Target, a sigma-70 family RNA polymerase sigma factor (possibly a single domain of it): MKVYDFTVPELNYFRTYCNFTDEERALFEYRAKNYPLEYCAELMNVSVSTAKRLSRKVNNKIIRVC

Starting binder, a nanobody (VHH) of 118 residues: QVQLVESGGGLVQAGGSLRLSCVVSGSDSRILISGWYRQAPGKQRELVAAITSRGFIEYVDSVKGRFTISKDNAKKTVYLQMNSLKPEDTADYFCNLKFVEDDKNNVWGQGTQVTVSS

Residues are numbered sequentially along each chain, not by an antibody scheme. Every structure and binding outcome here is a prediction from modelled complexes, not a measurement.

The site brought together both ends of the target chain, including Met1, Phe6, the helical residues Pro9, Glu10 and Tyr13, and the terminal stretch from Ile63 to Cys66. The binder's CDR1 rested against Phe6 and its neighbours, CDR2 ran from Cys66 across to Pro9 and Tyr13, and CDR3 lay along the target's first few residues.

## Variant 1: positions 52, 54 and 102

The predicted effect of Thr52Asn/Arg54Pro/Asp102Ala on affinity was detrimental. In the starting binder, Thr52 and Arg54 hydrogen-bonded to the target's backbone at Cys66, Arg54 also at Arg64, and Asp102 bonded to Met1 and Asn59. The variant could not be placed reliably. Proline has no backbone NH to donate, which may have mattered, but no single swap could be blamed.

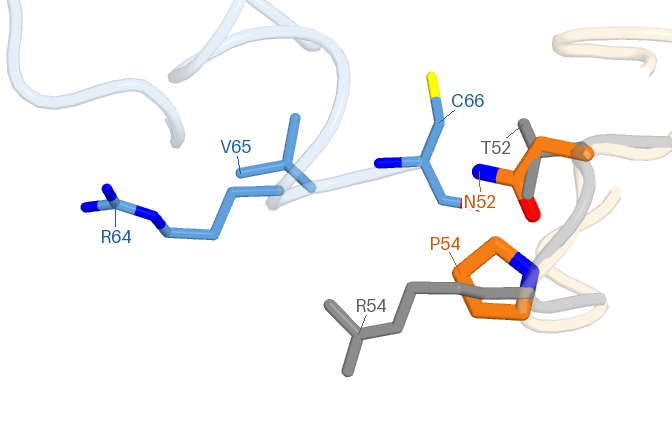
Arg54Pro and Thr52Asn laid onto the earlier pose near target Arg64, Val65 and Cys66, with old side chains gray, new ones orange and target residues blue. Only one of the repeated predictions is pictured each time, with dashes for its possible hydrogen bonds; the discussion ignores those that don't recur across predictions.

## Variant 2: position 105

As far as binding the target went, Asn105Asp was predicted to be neutral. The binder's Asn105, in CDR3, only grazed the target's Lys2. An aspartate could in principle pair with that lysine, but the model was too uncertain to show whether it did.

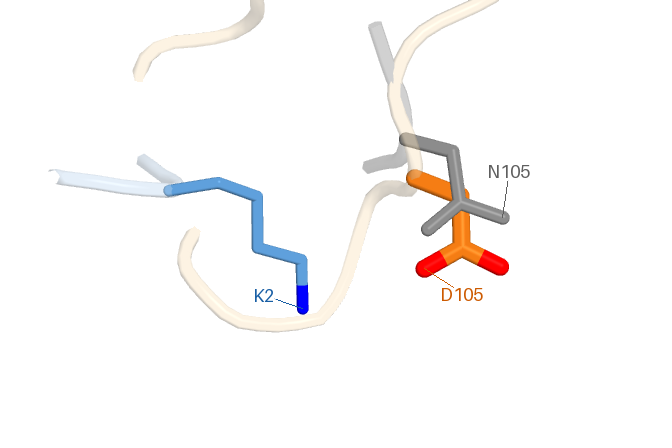
Asn105Asp beside target Lys2.

## Variant 3: positions 53, 54 and 98

For Ser53Tyr/Arg54Ile/Lys98Asp, predicted binding was down. The binder's Ser53 and Arg54 had held the backbone of the target's Cys66, while Lys98 lay against Asp5 and Phe6. No dependable pose emerged. An aspartate near the target's acidic Asp5 and Glu10 might be repelled, though the CDR2 swaps could equally have been responsible.

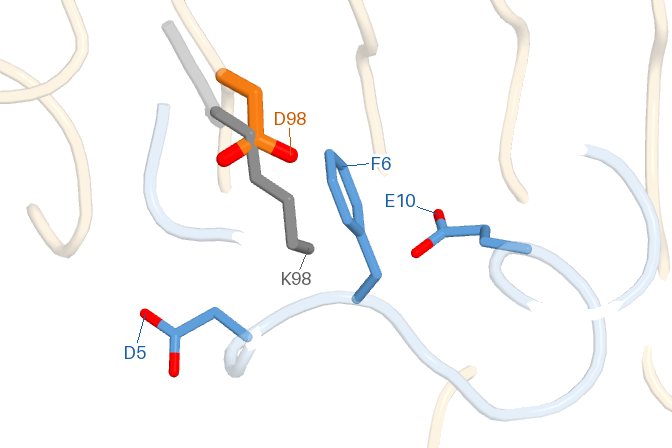
Lys98Asp laid onto the earlier pose, with target Asp5, Phe6 and Glu10.

## Variant 4: position 102

Against the best design so far, still the starting one, Asp102Val was predicted to be equivalent. Valine gave up the aspartate's hydrogen bonds to the target's Met1 and Asn59 and simply leaned on Met1. The binder's Thr52 and Val100 also lost bonds to the target backbone. The new nonpolar contact may have compensated, or those bonds were worth little.

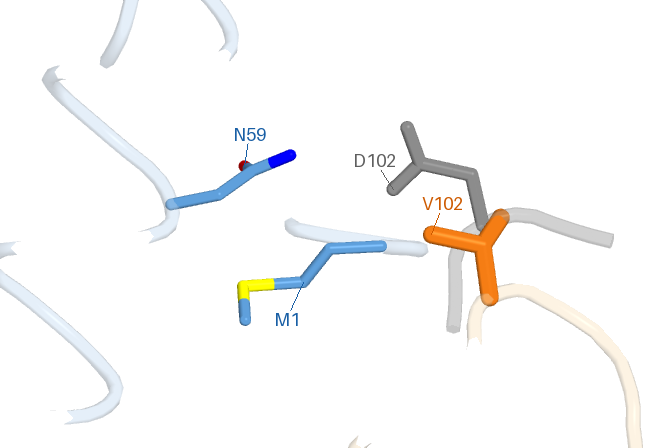
Asp102Val with target Met1 and Asn59.

## Variant 5: positions 54, 58 and 106

The computed effect of Arg54Phe/Glu58Gln/Asn106Gly on affinity was harmful. The swaps replaced the binder's Arg54 beside the target's Arg64 and Cys66, neutralised Glu58 beside Pro9 and Glu10, and removed the side chain that bonded to Asp5. Without a trustworthy pose, their effects could not be separated.

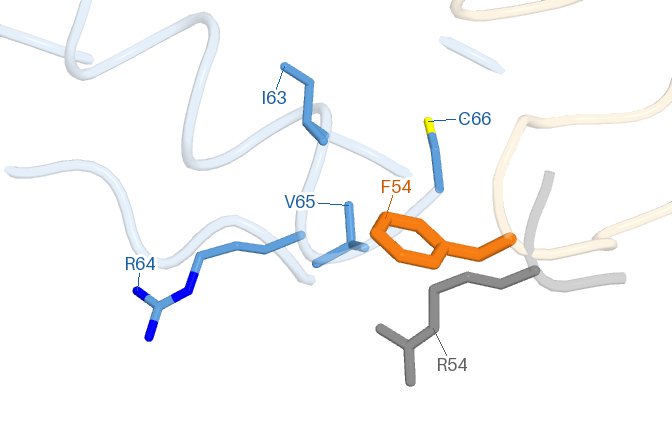
Arg54Phe with target Ile63, Arg64, Val65 and Cys66.

## Variant 6: positions 32, 33 and 102

For binding the target, Leu32Trp/Ile33Ser/Asp102Asn was predicted to be detrimental. In CDR1, Leu32 had nestled among the target's Met1, Phe6, Ile63 and Cys66, and Ile33 against Phe6 and Glu10. The variant's placement was uncertain. Tryptophan might crowd this largely hydrophobic patch and serine might underfill it, but the hydrogen-bonding Asp102 had changed too.

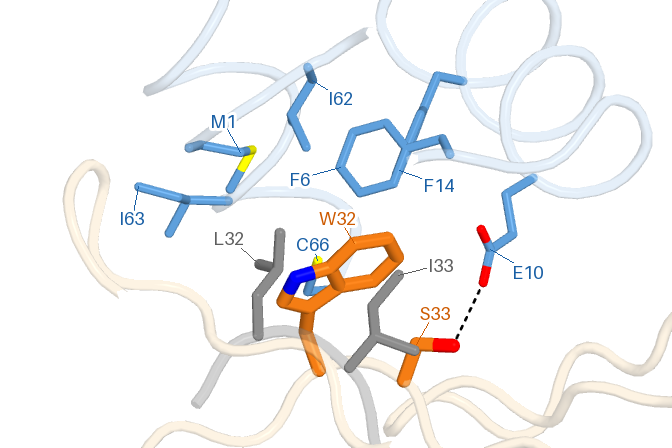
Leu32Trp and Ile33Ser with target Met1, Phe6, Glu10, Phe14, Ile62, Ile63 and Cys66.

## Variant 7: position 102

With Asp102Asn alone, predicted binding was flat. Asparagine kept the bond to the backbone of the target's Met1 and rested against that residue, but lost Asn59. Nearby contacts shuffled, with the binder's Ile33 moving from Phe6 to Phe14 and Cys66. Position 102 evidently needed no charge, which pointed to the CDR1 pair as the likely cause of the loss in variant 6.

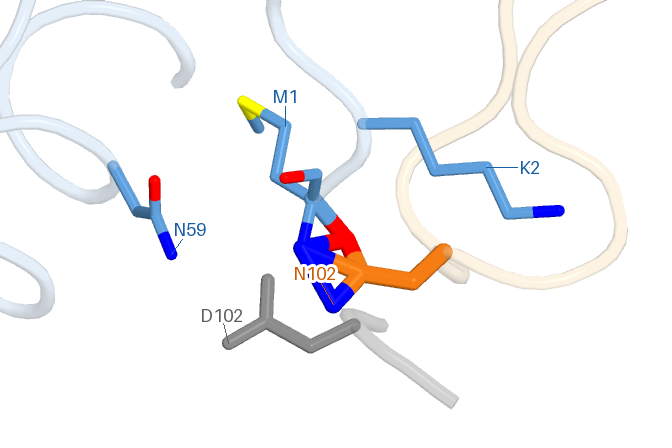
Asp102Asn with target Met1, Lys2 and Asn59.

## Variant 8: position 100

Compared with the best design so far, Val100Tyr was predicted to bind more weakly. The binder's Val100 had touched the target's Ile63 while its backbone bonded to Met1. The tyrosine variant gave no reliable complex, perhaps because the large ring did not fit where a compact side chain had sat.

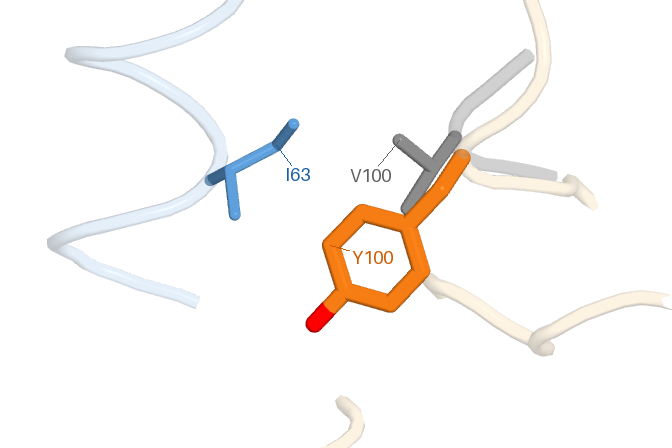
Val100Tyr beside target Ile63.

## Variant 9: position 58

The predicted effect of Glu58Ile on affinity was strongly beneficial. In CDR2, Glu58 had touched the target's Pro9 but held a negative charge close to Glu10. Isoleucine removed that charge and spread across Pro9, Glu10 and Tyr13, and the framework's Leu47 also reached Pro9.

The gain probably came from trading repulsion for nonpolar contact, and it survived the loss of hydrogen bonds at binder positions 52, 53 and 102. This variant became the best design so far.

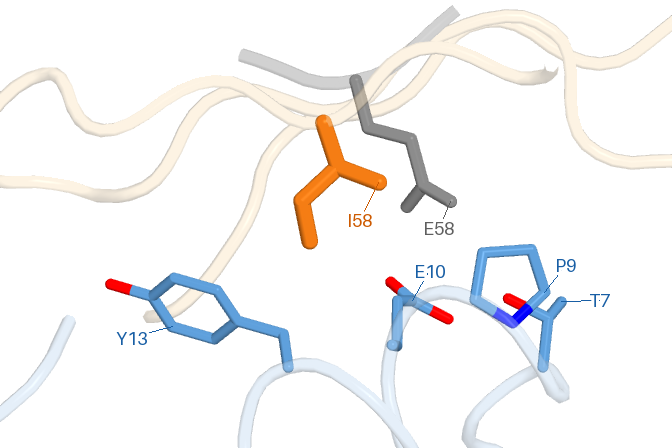
Glu58Ile with target Thr7, Pro9, Glu10 and Tyr13.

## Variant 10: positions 98 and 106

As far as binding went, Lys98His/Asn106Glu was predicted to be severely detrimental. In the Ile58 design, the binder's Lys98 formed a salt bridge with the target's Glu10, and Asn106 bonded to Asp5. The new pose was unresolved, but histidine is mostly uncharged and glutamate adds negative charge, so both plausibly suited this acidic patch poorly.

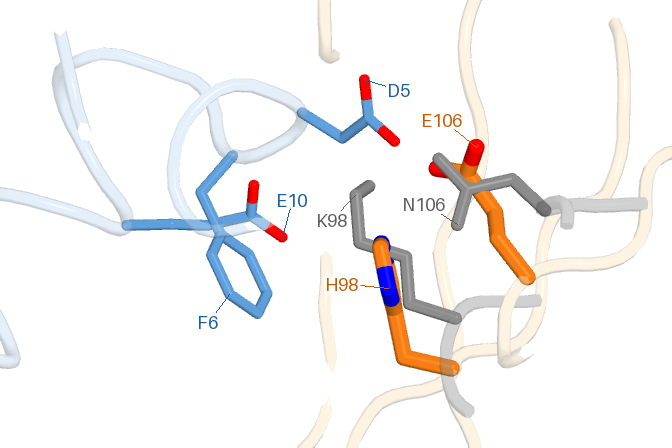
Lys98His and Asn106Glu with target Asp5, Phe6 and Glu10.

## Variant 11: positions 54, 58 and 100

For Arg54Lys/Ile58Leu/Val100Ser, predicted binding was sharply down. Lysine still bonded to the target's backbone at Arg64 and Cys66, and the binder's Thr52 and Ser53 regained bonds there. However, Leu58 no longer reached Pro9, and Ser100 stayed against Ile63 but lost the backbone bond to Met1. Those losses seemed the likelier causes, though neither was tested alone.

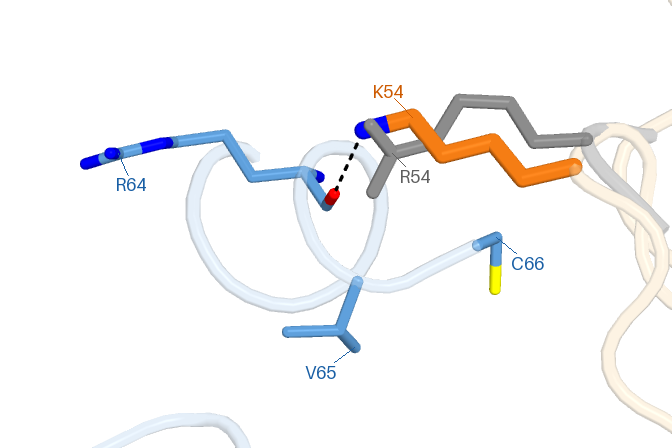
Arg54Lys with target Arg64, Val65 and Cys66.

## Variant 12: positions 58 and 105

Against the best design so far, Ile58Phe/Asn105Asp was predicted to be stronger. Phenylalanine covered the target's Pro9, Glu10 and Tyr13 as isoleucine had, with a broader surface well suited to proline and tyrosine rings. At binder position 105, what was by now a hydrogen bond to Lys2 became a salt bridge.

Asn105Asp alone had been neutral, but in a different background, so the credit could not be assigned. Both swaps were carried forward.

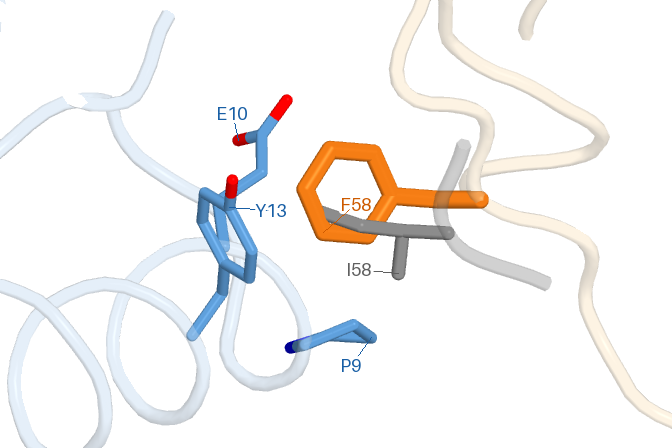
Ile58Phe with target Pro9, Glu10 and Tyr13.

## Variant 13: positions 52, 58 and 105

The computed effect of Thr52Leu/Phe58Leu/Asp105Thr on affinity was strongly detrimental. The binder's Leu52 kept contact with the target's Cys66 and added Tyr13. Yet Leu58 again missed Pro9, and Thr105 merely brushed Lys2 where a salt bridge had been. The repeated gap at Pro9 suggested that shape mattered at position 58 as well as hydrophobicity.

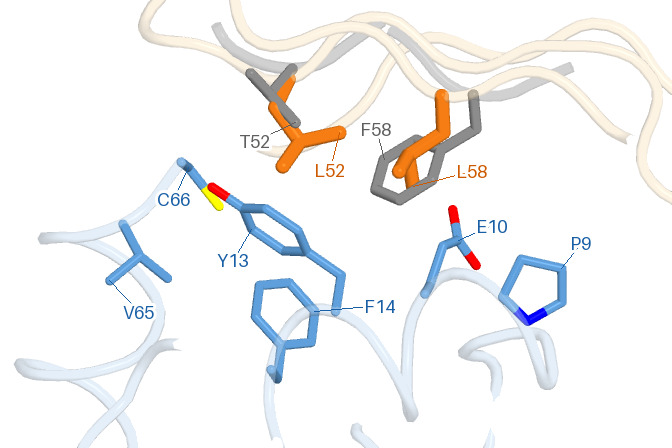
Phe58Leu and Thr52Leu with target Pro9, Glu10, Tyr13, Phe14, Val65 and Cys66.

## Variant 14: positions 53, 103 and 106

For binding the target, Ser53Arg/Asp103Glu/Asn106Gln was predicted to be beneficial. The binder's Asp103 had made no lasting contact, whereas the longer glutamate formed a salt bridge with the target's Arg31 and a backbone bond with Met1. Arg53 held Cys66 through its backbone, and Gln106 preserved the contacts with Asp5. Bonds to Met1 also shifted, appearing at binder Phe99 and disappearing at Val100 and Asp102.

Glu103 offered the most obvious explanation, although it was not isolated. All three swaps joined the best design so far.

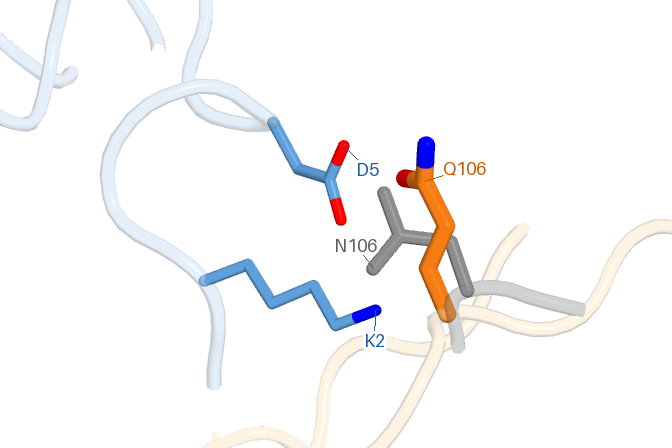
Asn106Gln with target Lys2 and Asp5.

## Variant 15: position 58

With Phe58Thr, predicted binding fell steeply. The small, polar threonine kept the target's Pro9 but lost Glu10 and Tyr13. Elsewhere, the binder's Leu32 left Phe6 and Val100 left Ile63. As a lone swap, this was good evidence that position 58 had to cover the patch, and that touching Pro9 was not enough.

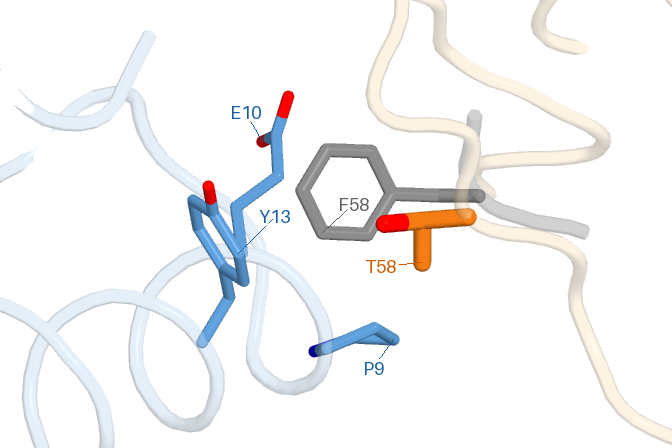
Phe58Thr with target Pro9, Glu10 and Tyr13.

## Variant 16: positions 100 and 103

Compared with the best design so far, Val100Pro/Glu103Leu was predicted to be far weaker. Proline still met the target's Ile63, but Leu103 lost both the Arg31 salt bridge and the Met1 bond, and only skimmed Lys2. The binder's Phe99 also released Met1, and Leu32 lost Met1 and Phe6. Either the missing charge or a proline-constrained CDR3 could have loosened this region.

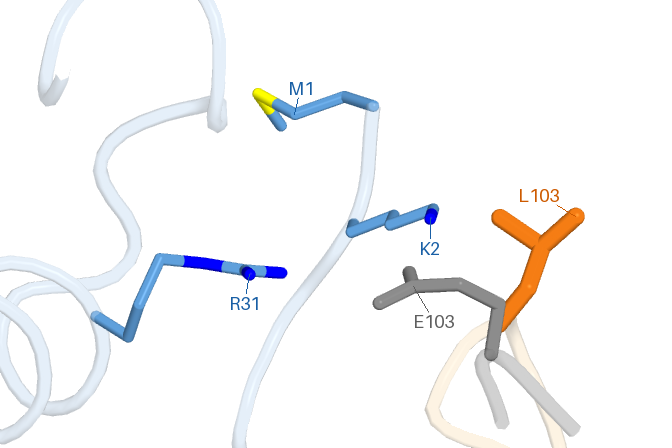
Glu103Leu with target Met1, Lys2 and Arg31.

## Variant 17: positions 52, 58 and 105

The predicted effect of Thr52Asn/Phe58Tyr/Asp105Arg on affinity was severely detrimental. The swaps altered the binder's contact with Cys66, added a hydroxyl to the ring covering Pro9, Glu10 and Tyr13, and reversed the charge facing Lys2. No credible pose was obtained. Repulsion from the target's Lys2 was plausible, and tyrosine itself could not be judged from this combination.

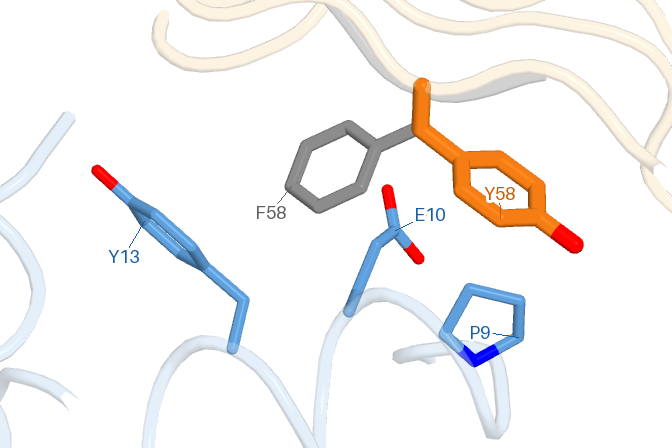
Phe58Tyr laid onto the earlier pose, with target Pro9, Glu10 and Tyr13.

## The overall best design

Variant 14 was the overall best, carrying Ser53Arg/Glu58Phe/Asp103Glu/Asn105Asp/Asn106Gln relative to the start. Its interface was modelled with confidence, and its predicted binding was far better than the starting design's.

Final sequence: QVQLVESGGGLVQAGGSLRLSCVVSGSDSRILISGWYRQAPGKQRELVAAITRRGFIFYVDSVKGRFTISKDNAKKTVYLQMNSLKPEDTADYFCNLKFVEDEKDQVWGQGTQVTVSS

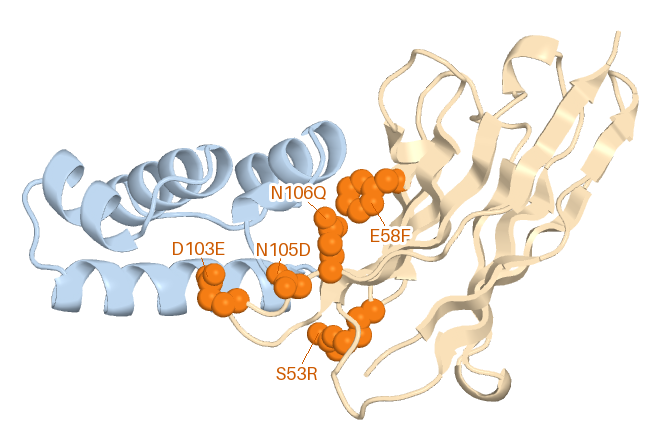
The whole final complex, with the target pale blue, the binder pale orange and the side chains that differ from the start as orange spheres.

## What this target wants

Above all, the predictions favored a hydrophobic side chain at binder position 58 that spanned the target's Pro9, Glu10 and Tyr13. Phenylalanine and isoleucine did so. Glutamate and threonine fared much worse, as did both combinations containing leucine.

They also favored keeping the aliphatic Leu32 and Ile33 against the patch around the target's Phe6, and a compact valine at 100 against Ile63. Backbone hydrogen bonds held both ends of the target, with binder positions 52 to 54 at Cys66 and CDR3 at Met1. Every variant that replaced Arg54 or introduced proline lost ground, though always alongside other swaps.

On evidence from combined swaps, the favored charges complemented the target locally: Glu103 for Arg31, Asp105 for Lys2, and Lys98 with a neutral amide at 106 for the acidic region around Asp5 and Glu10. Position 102 tolerated aspartate, asparagine or valine in the starting design. The predictions argued against acids facing Asp5 or Glu10, a positive charge facing Lys2, bulky rings at 32 or 100, and any side chain at 58 that left part of its patch uncovered.